# A nanobody against an isochorismatase-like protein

The target was a bacterial isochorismatase-like domain-containing protein.

Target sequence: MKKALIVIDVQNDYFEGGKYPLHKPQEALHQINRLEAYFKKIQQPIIYVQHINLMKGASFFEVNTSGVELHHDLNIGSKAIIIEKQYPNSFFKTNLLEILKNHAIEALVITGMMTHMCIDSTTRAAKEHGFNNLLIHDATATRDLVSADGKKVLATDVQTAYLWALMNFSQILSTNEFLENE

Starting nanobody, numbered sequentially like the target: DVQLVESGGGLVQAGGSLRLSCAASGFTFSSYDMYWGRQAPGKGREWVSGISYTGYTKAYASSVKGRFTISRDNAKNTLYLQMNNLKPEDTALYYCVKSNYPKQGIYRNVDELGYWGQGTQVTVSS

Predicted complex (target, then binder):
Amino acid sequence: MKKALIVIDVQNDYFEGGKYPLHKPQEALHQINRLEAYFKKIQQPIIYVQHINLMKGASFFEVNTSGVELHHDLNIGSKAIIIEKQYPNSFFKTNLLEILKNHAIEALVITGMMTHMCIDSTTRAAKEHGFNNLLIHDATATRDLVSADGKKVLATDVQTAYLWALMNFSQILSTNEFLENE
Amino acid sequence: DVQLVESGGGLVQAGGSLRLSCAASGFTFSSYDMYWGRQAPGKGREWVSGISYTGYTKAYASSVKGRFTISRDNAKNTLYLQMNNLKPEDTALYYCVKSNYPKQGIYRNVDELGYWGQGTQVTVSS
């Protein structure tokens, strides 16, 4: 089964010093670096998705800022393809579907940020397009959320809830489980 | 006919700056991802920088990041490369490159980029 690694929104604003830091984003990045090395070794596609907020003064990922750039510790190689998006669903108003079809991709190895937003919407859309999804849960990250009445939902609880729901749309694996089965 | 005409090259001392331009014609410029590539004497072609068809996404080779800035003006069908803090190892023939297909994303493999212009020479003296 021909696979592509999809690295979603791993951008500077989600990390320490950025405008929208996540819970332990560096741990997810470490796992992504391991997957990058594997996909480079097997010479299979790695697609980086960069979210761009076009609104001047956007709270994060504002166009033409250092915060919007793909994280500097990504190991972006010569087989990489970089696409941009403006919506959570990586397929919406992008060429992602065409790129995947042109490379005869059957399975998506899904990583990146945020678990409850762009990962969620992209995983569901990929299932609808007929792809076999492999969501690498320790290569994803999210953050604490706050309800309208001030109730805090911890990032670890957000992660657990969304991964539970996404089992209906994807296999869910750790990085170690994925690499061991390869 | 697709035409890519590079200009702005020349001789400059190390630490100096140059701005390259590429005048594009014969295709809908605003629909295509664009690149700068280069070829140093006796070396193969090297990927330098890429920019999405919108101009919102930009990528750089590690050797030039922080020193070079790619940009485009879709109203003028022109691609630019601002090169600052130039080094002798930046000496090369610099090429404007048009992607093969519209809106295909930024590719980093020199063999997959597309149509290459004639090039403009940049020479950096020590």

All structures and binding changes described here were predicted by computer, and none was measured.

## The CDR loops and the target's 76–84 stretch

The first mutant carried R108Y in the binder's CDR3, where Arg108 lay against target Ile76 and Ser78. Judged against the parent sequence, R108Y conferred diminished predicted binding and was dropped. The mutant could not be placed reliably on the target, perhaps because a large, rigid tyrosine fitted poorly where flexible arginine could adapt.

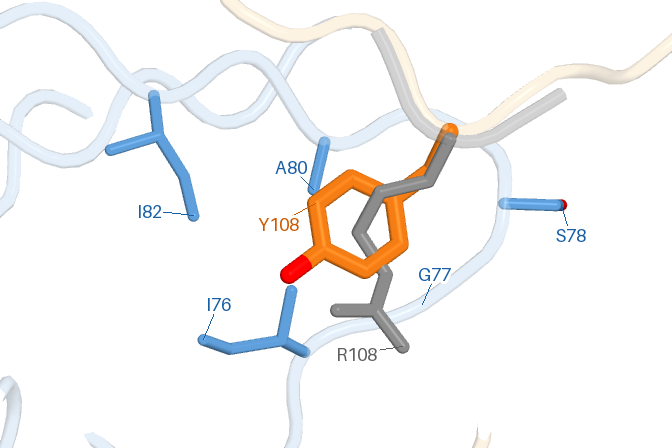
R108Y is shown near target Ile76, Ser78, Ala80 and Ile82, with the old side chain gray, the new one orange and target residues blue. The close-ups each come from a single predicted structure, whose polar contacts are dashed; some don't hold up in repeat predictions, and the text doesn't count them.

The next mutant combined Y56F in CDR2 with Y107G in CDR3. Binder Tyr56 rested on target Ile52, Leu54, Val63 and Glu84, and binder Tyr107 on target Ile81. The pair seemed highly unfavorable to predicted binding and was discarded. No dependable complex emerged. One substitution removed a hydroxyl and the other a whole side chain, but their effects could not be separated.

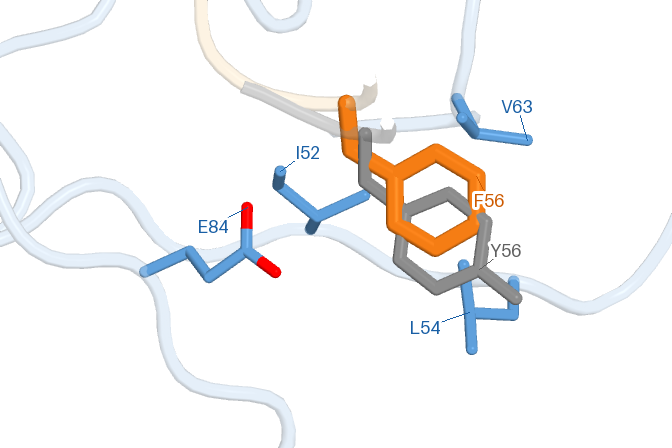
Y56F is shown with target Ile52, Leu54, Val63 and Glu84.

Q104Y and G105R changed neighboring CDR3 residues. Gln104 grazed target Ile81, Asn95 and Ile99, while Gly105 grazed target Ile82 and Ile83. Introduced together, they were a major setback for modelled binding, and the parent sequence stayed. The binder's position became uncertain, possibly because the added bulk crowded the loop against the target.

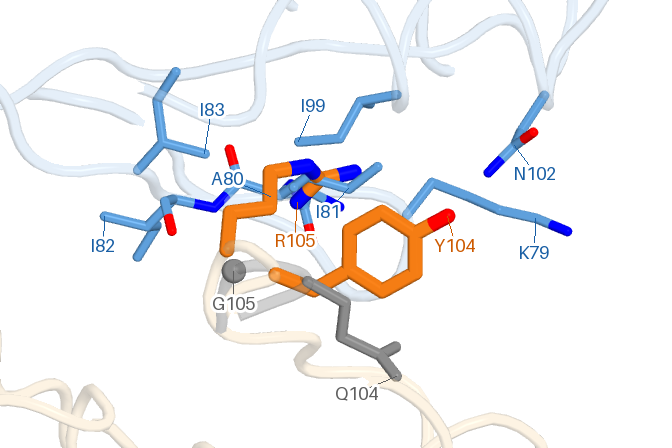
Q104Y and G105R are laid onto the parent's pose near target Ile81, Ile82, Ile83 and Ile99.

R108H replaced the binder arginine that lay against target Ile76 and Ser78. Scoring it suggested better binding, and this mutant became the parent sequence. His108 kept those contacts, added target Ala80 and Ile82, and hydrogen-bonded to the Ala80 backbone. Binder Tyr107 also gained contact with target His103. Histidine's compact ring, with nitrogens able to hydrogen-bond, probably suited this site better than either arginine or the larger tyrosine ring.

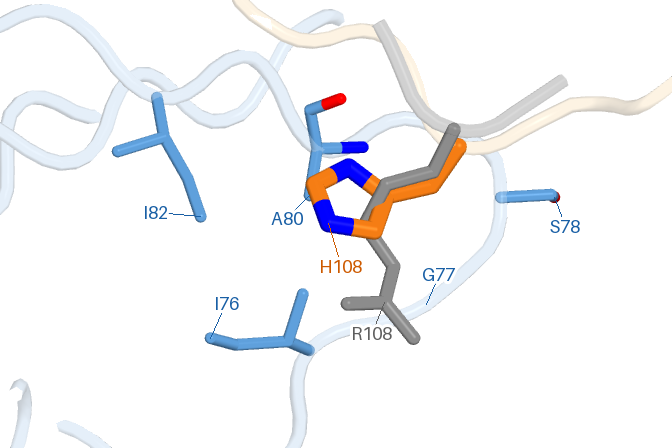
R108H is shown with target Ile76, Ser78, Ala80 and Ile82.

## The aromatic contacts and their neighbors

I106V and Y107F were then made together in CDR3. Binder Ile106 formed a backbone-to-backbone hydrogen bond with target Ile82, and Tyr107 leaned on target Ile81 and His103. Against the parent sequence, the pair conferred greatly diminished predicted binding and was rejected. Although each substitution was chemically conservative, the model found no trustworthy arrangement for the complex.

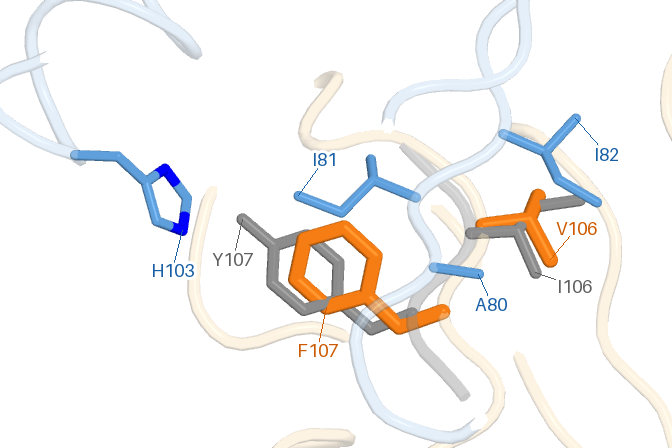
I106V and Y107F are laid onto the parent's pose beside target Ile81, Ile82 and His103.

Y107F alone removed just the hydroxyl from the binder ring touching target Ile81 and His103. It appeared unfavorable to computed binding and was not kept. Phe107 still met Ile81 but lost His103, suggesting that the hydroxyl helped the ring reach that polar neighbor. The loss was milder than in the double mutant, so I106V had probably added damage of its own.

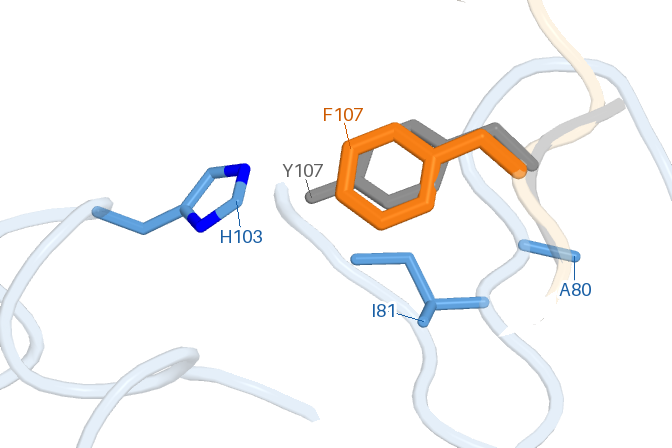
Y107F is shown with target Ala80, Ile81 and His103.

Y56Q altered the CDR2 tyrosine, which in this parent sequence rested on target Ile52, Leu54 and Glu84. The substitution was a severe setback for predicted binding and was discarded. No reliable binding mode remained. A flexible, polar glutamine was probably a poor replacement for a broad ring covering a largely hydrophobic patch.

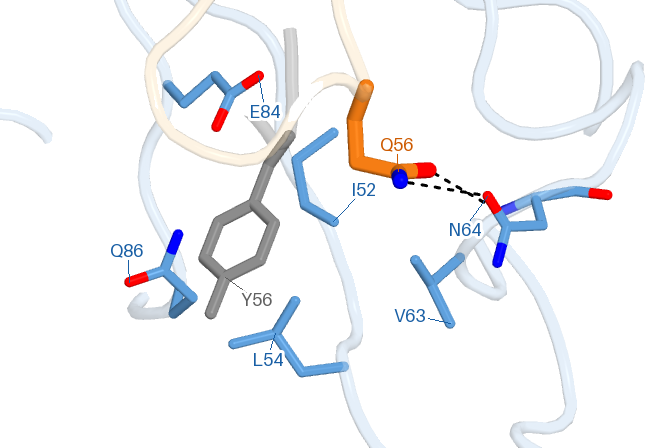
Y56Q is shown with target Ile52, Leu54, Val63 and Glu84.

## Charge and polarity around CDR3

Q104D and N109D each turned a binder amide into an acid. Gln104 only brushed target Ile81 and Ile99, and Asn109 sat against target Ser78. Scoring the pair suggested better binding, and both entered the parent sequence. Asp104 lightly touched target Ile81, Asn95 and Ile99. Asp109 formed a backbone-to-backbone hydrogen bond with Ser78, as Asn109 had in the starting design. Negative charge may have suited the nearby target Lys79, but no salt bridge appeared, and neither substitution could be credited alone.

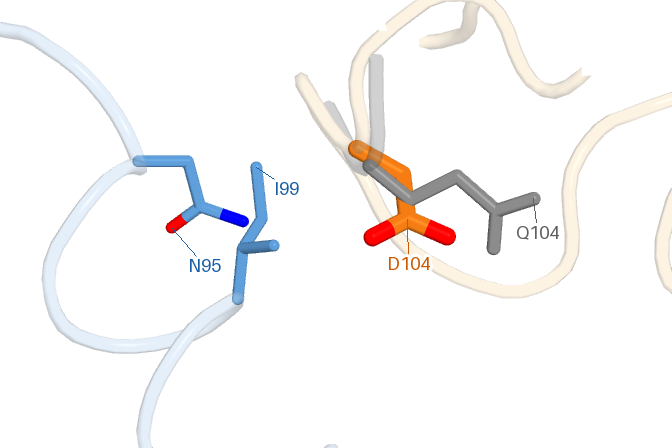
Q104D is shown with target Asn95 and Ile99.

Y101D changed a CDR3 tyrosine that had no lasting contact with the target. Judged against the parent sequence, it conferred improved predicted binding and was carried forward. Asp101 made no lasting contact either, so the contacts did not explain the gain. An effect on loop shape or overall charge was possible.

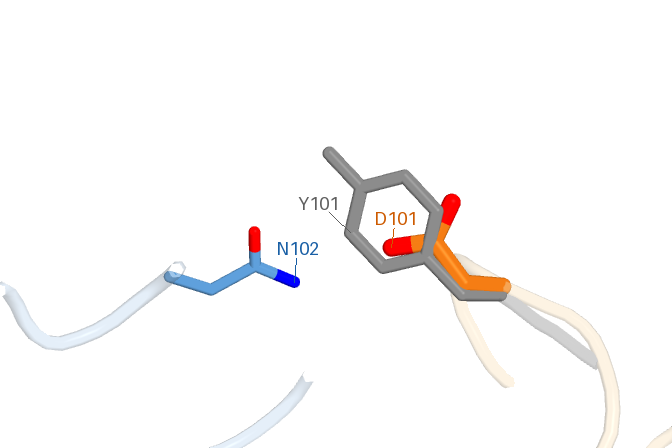
Y101D is shown with target Asn102.

The following mutant paired T57V in CDR2 with I106K in CDR3. Binder Thr57 hydrogen-bonded to target Glu84, and the Ile106 backbone bonded to that of target Ile82. Together the substitutions seemed strongly unfavorable to modelled binding, and both were dropped. The complex was no longer well defined. Valine lacked threonine's hydroxyl and lysine introduced a charge, so either could have been responsible.

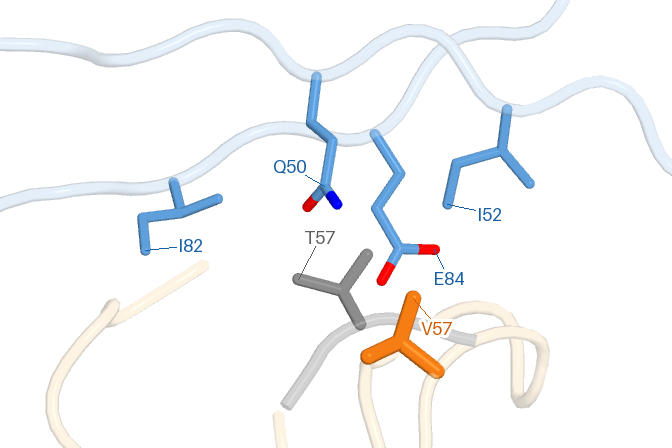
T57V is shown with target Gln50, Ile52, Ile82 and Glu84.

K103Y replaced a CDR3 lysine whose backbone hydrogen-bonded to target Asn95. Introduced into this binder, it was a large setback for predicted binding and was rejected. The binder shifted on the target. Tyr103 paired its backbone with target Ile82, pressed against Ile83, Asn95 and Ile99, and hydrogen-bonded to Asn95, while binder Tyr53 bonded to the target's Glu84 backbone.

Meanwhile, binder Ile106 lost its backbone bond to Ile82, and Tyr56 came away from target Val63 and Glu84. The new contacts apparently failed to compensate for those they displaced, a reason to inspect the whole interface when a substituted residue looks well placed.

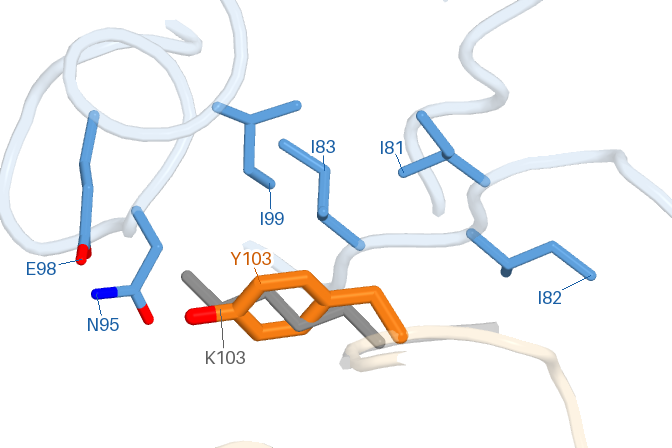
K103Y is shown near target Ile82, Ile83, Asn95 and Ile99, with the old binder laid onto the new pose.

## The strand edge and the flanking residues

I106K was next made alone, at the binder residue whose backbone paired with target Ile82. Scoring it suggested much poorer binding, and the parent sequence stood. The mutant had no dependable placement. Lysine could in principle make the same backbone bond, so its long, charged side chain was the likely problem near the target's isoleucines. I106K was thus sufficient for a large predicted loss, leaving the effect of T57V unknown.

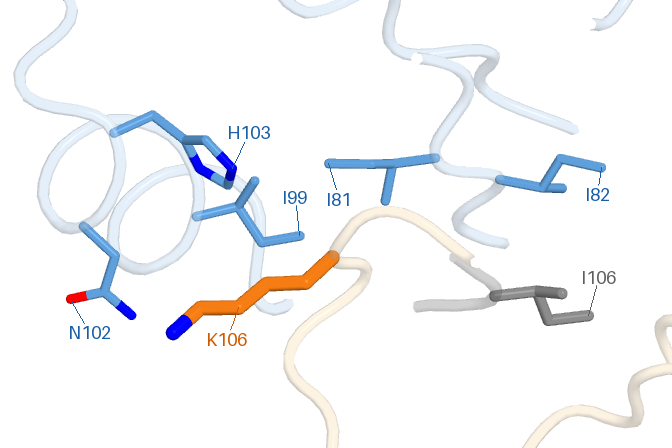
I106K is laid onto the parent's pose near target Ile81, Ile82, Ile99 and His103.

D109Q and E112Y replaced acidic residues in CDR3. Asp109 shared a backbone hydrogen bond with target Ser78, and Glu112 skimmed target Lys79. Relative to the parent sequence, they conferred sharply diminished predicted binding and were discarded. The model could not settle on a complex. Losing negative charge near Lys79 was a plausible cause, as was added bulk, though neither substitution was isolated.

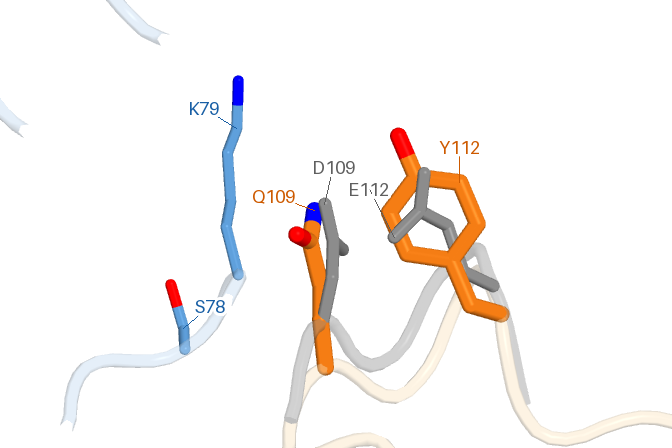
D109Q and E112Y are shown with target Ser78 and Lys79.

I106A shortened the side chain of the binder residue backbone-bonded to target Ile82. It seemed very unfavorable to computed binding and was not retained. Again the binder could not be positioned with confidence. With alanine, lysine and, in a double mutant, valine all faring badly, isoleucine's size and hydrophobic shape probably helped hold the loop in position for backbone pairing.

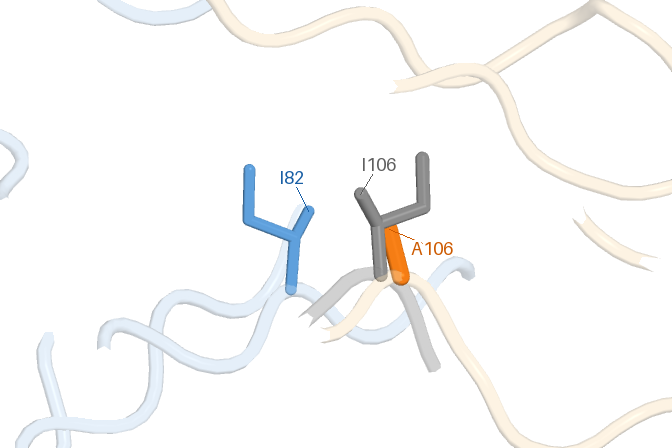
I106A is shown with target Ile82.

T57A and G105P altered both CDR2 and CDR3. Binder Thr57 hydrogen-bonded to target Glu84, while Gly105 lay in light contact with target Ile81, Ile82 and Ile83. The combination was a substantial setback for predicted binding and was dropped. Ala57 only grazed target Gln50, Ile52 and Glu84. Pro105 settled against target Ile81 and Ile99, and binder Asp109 gained a salt bridge to target Lys79. However, binder Thr54 lost its close fit against Glu84, and Tyr107 lost target His103. The missing hydroxyl, proline's constraint on the backbone, or both may have outweighed the gains.

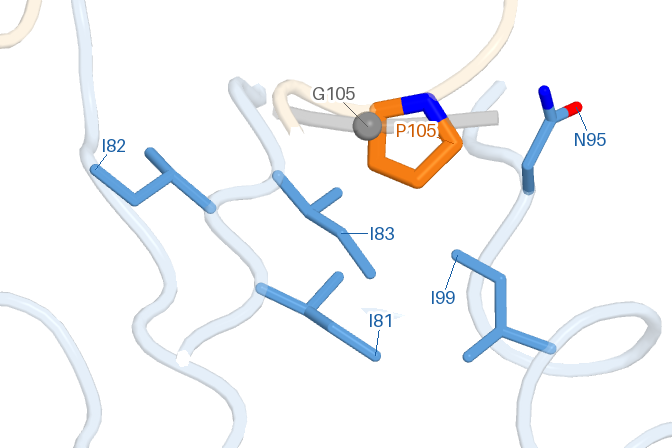
G105P is shown with target Ile81, Ile82, Ile83, Asn95 and Ile99.

D33T in CDR1 was combined with T57S in CDR2. Binder Asp33 had no persistent target contact, and Thr57 hydrogen-bonded to target Glu84. Scoring this mutant suggested better binding, and it became the parent sequence. Thr33 also lacked persistent contact, but Ser57 bonded to both target Gln50 and Glu84, and binder Asp104 gained a hydrogen bond to target Asn95. Serine kept the hydroxyl without the methyl group, perhaps letting it orient more freely, although D33T could have contributed indirectly.

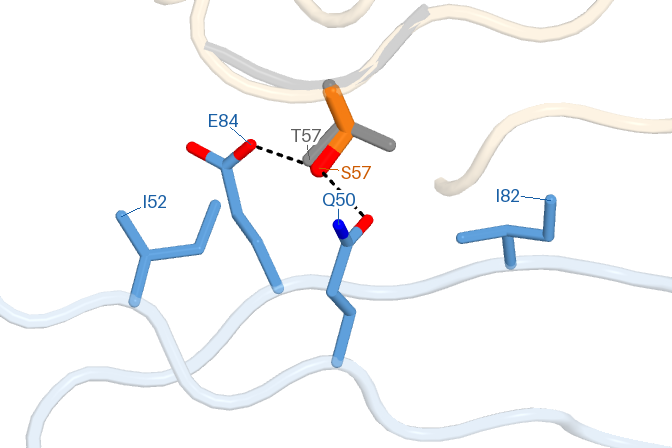
T57S is shown with target Gln50, Ile52, Ile82 and Glu84.

## What the target wants from a binder

The best design carried D33T, T57S, Y101D, Q104D, R108H and N109D. It was predicted to bind far better than the starting nanobody, with a confidently modelled interface.

Final sequence: DVQLVESGGGLVQAGGSLRLSCAASGFTFSSYTMYWGRQAPGKGREWVSGISYTGYSKAYASSVKGRFTISRDNAKNTLYLQMNNLKPEDTALYYCVKSNDPKDGIYHDVDELGYWGQGTQVTVSS

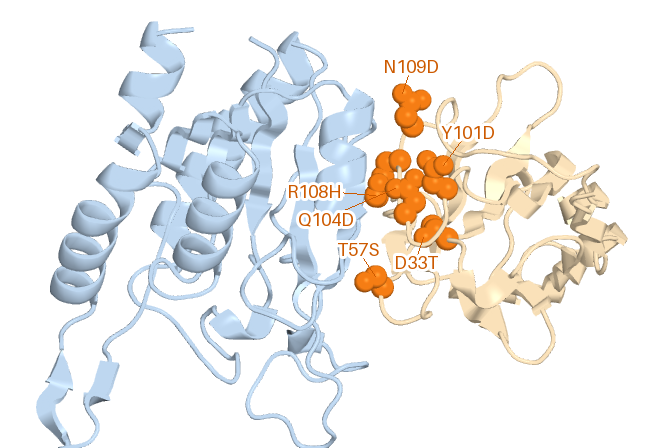
The final complex is shown with the target pale blue, the binder pale orange and the side chains that differ from the start as orange spheres.

In CDR2, the predictions favored small hydroxyl-bearing residues around target Glu84: Ser52, Thr54 and Ser57, the last also reaching target Gln50. They favored tyrosine at binder position 56, covering target Ile52, Leu54 and Val63.

In CDR3, they favored backbone pairing of binder Ile106, His108 and Asp109 with target Ile82, Ala80 and Ser78, respectively. Position 106 appeared to need isoleucine's hydrophobic bulk, 107 a tyrosine spanning target Ile81 and His103, and 108 a compact, polar ring. Aspartate was favored at binder position 101, for unclear reasons, and jointly at 104 and 109, near target Asn95 and Lys79.

The predictions argued against shrinking or charging binder Ile106, replacing Tyr56 with glutamine, removing the Tyr107 hydroxyl, or putting tyrosine at 103 or 108. On the weaker evidence of double mutants, they also favored keeping Gly105, the hydroxyl at 57 and the acids at 109 and 112.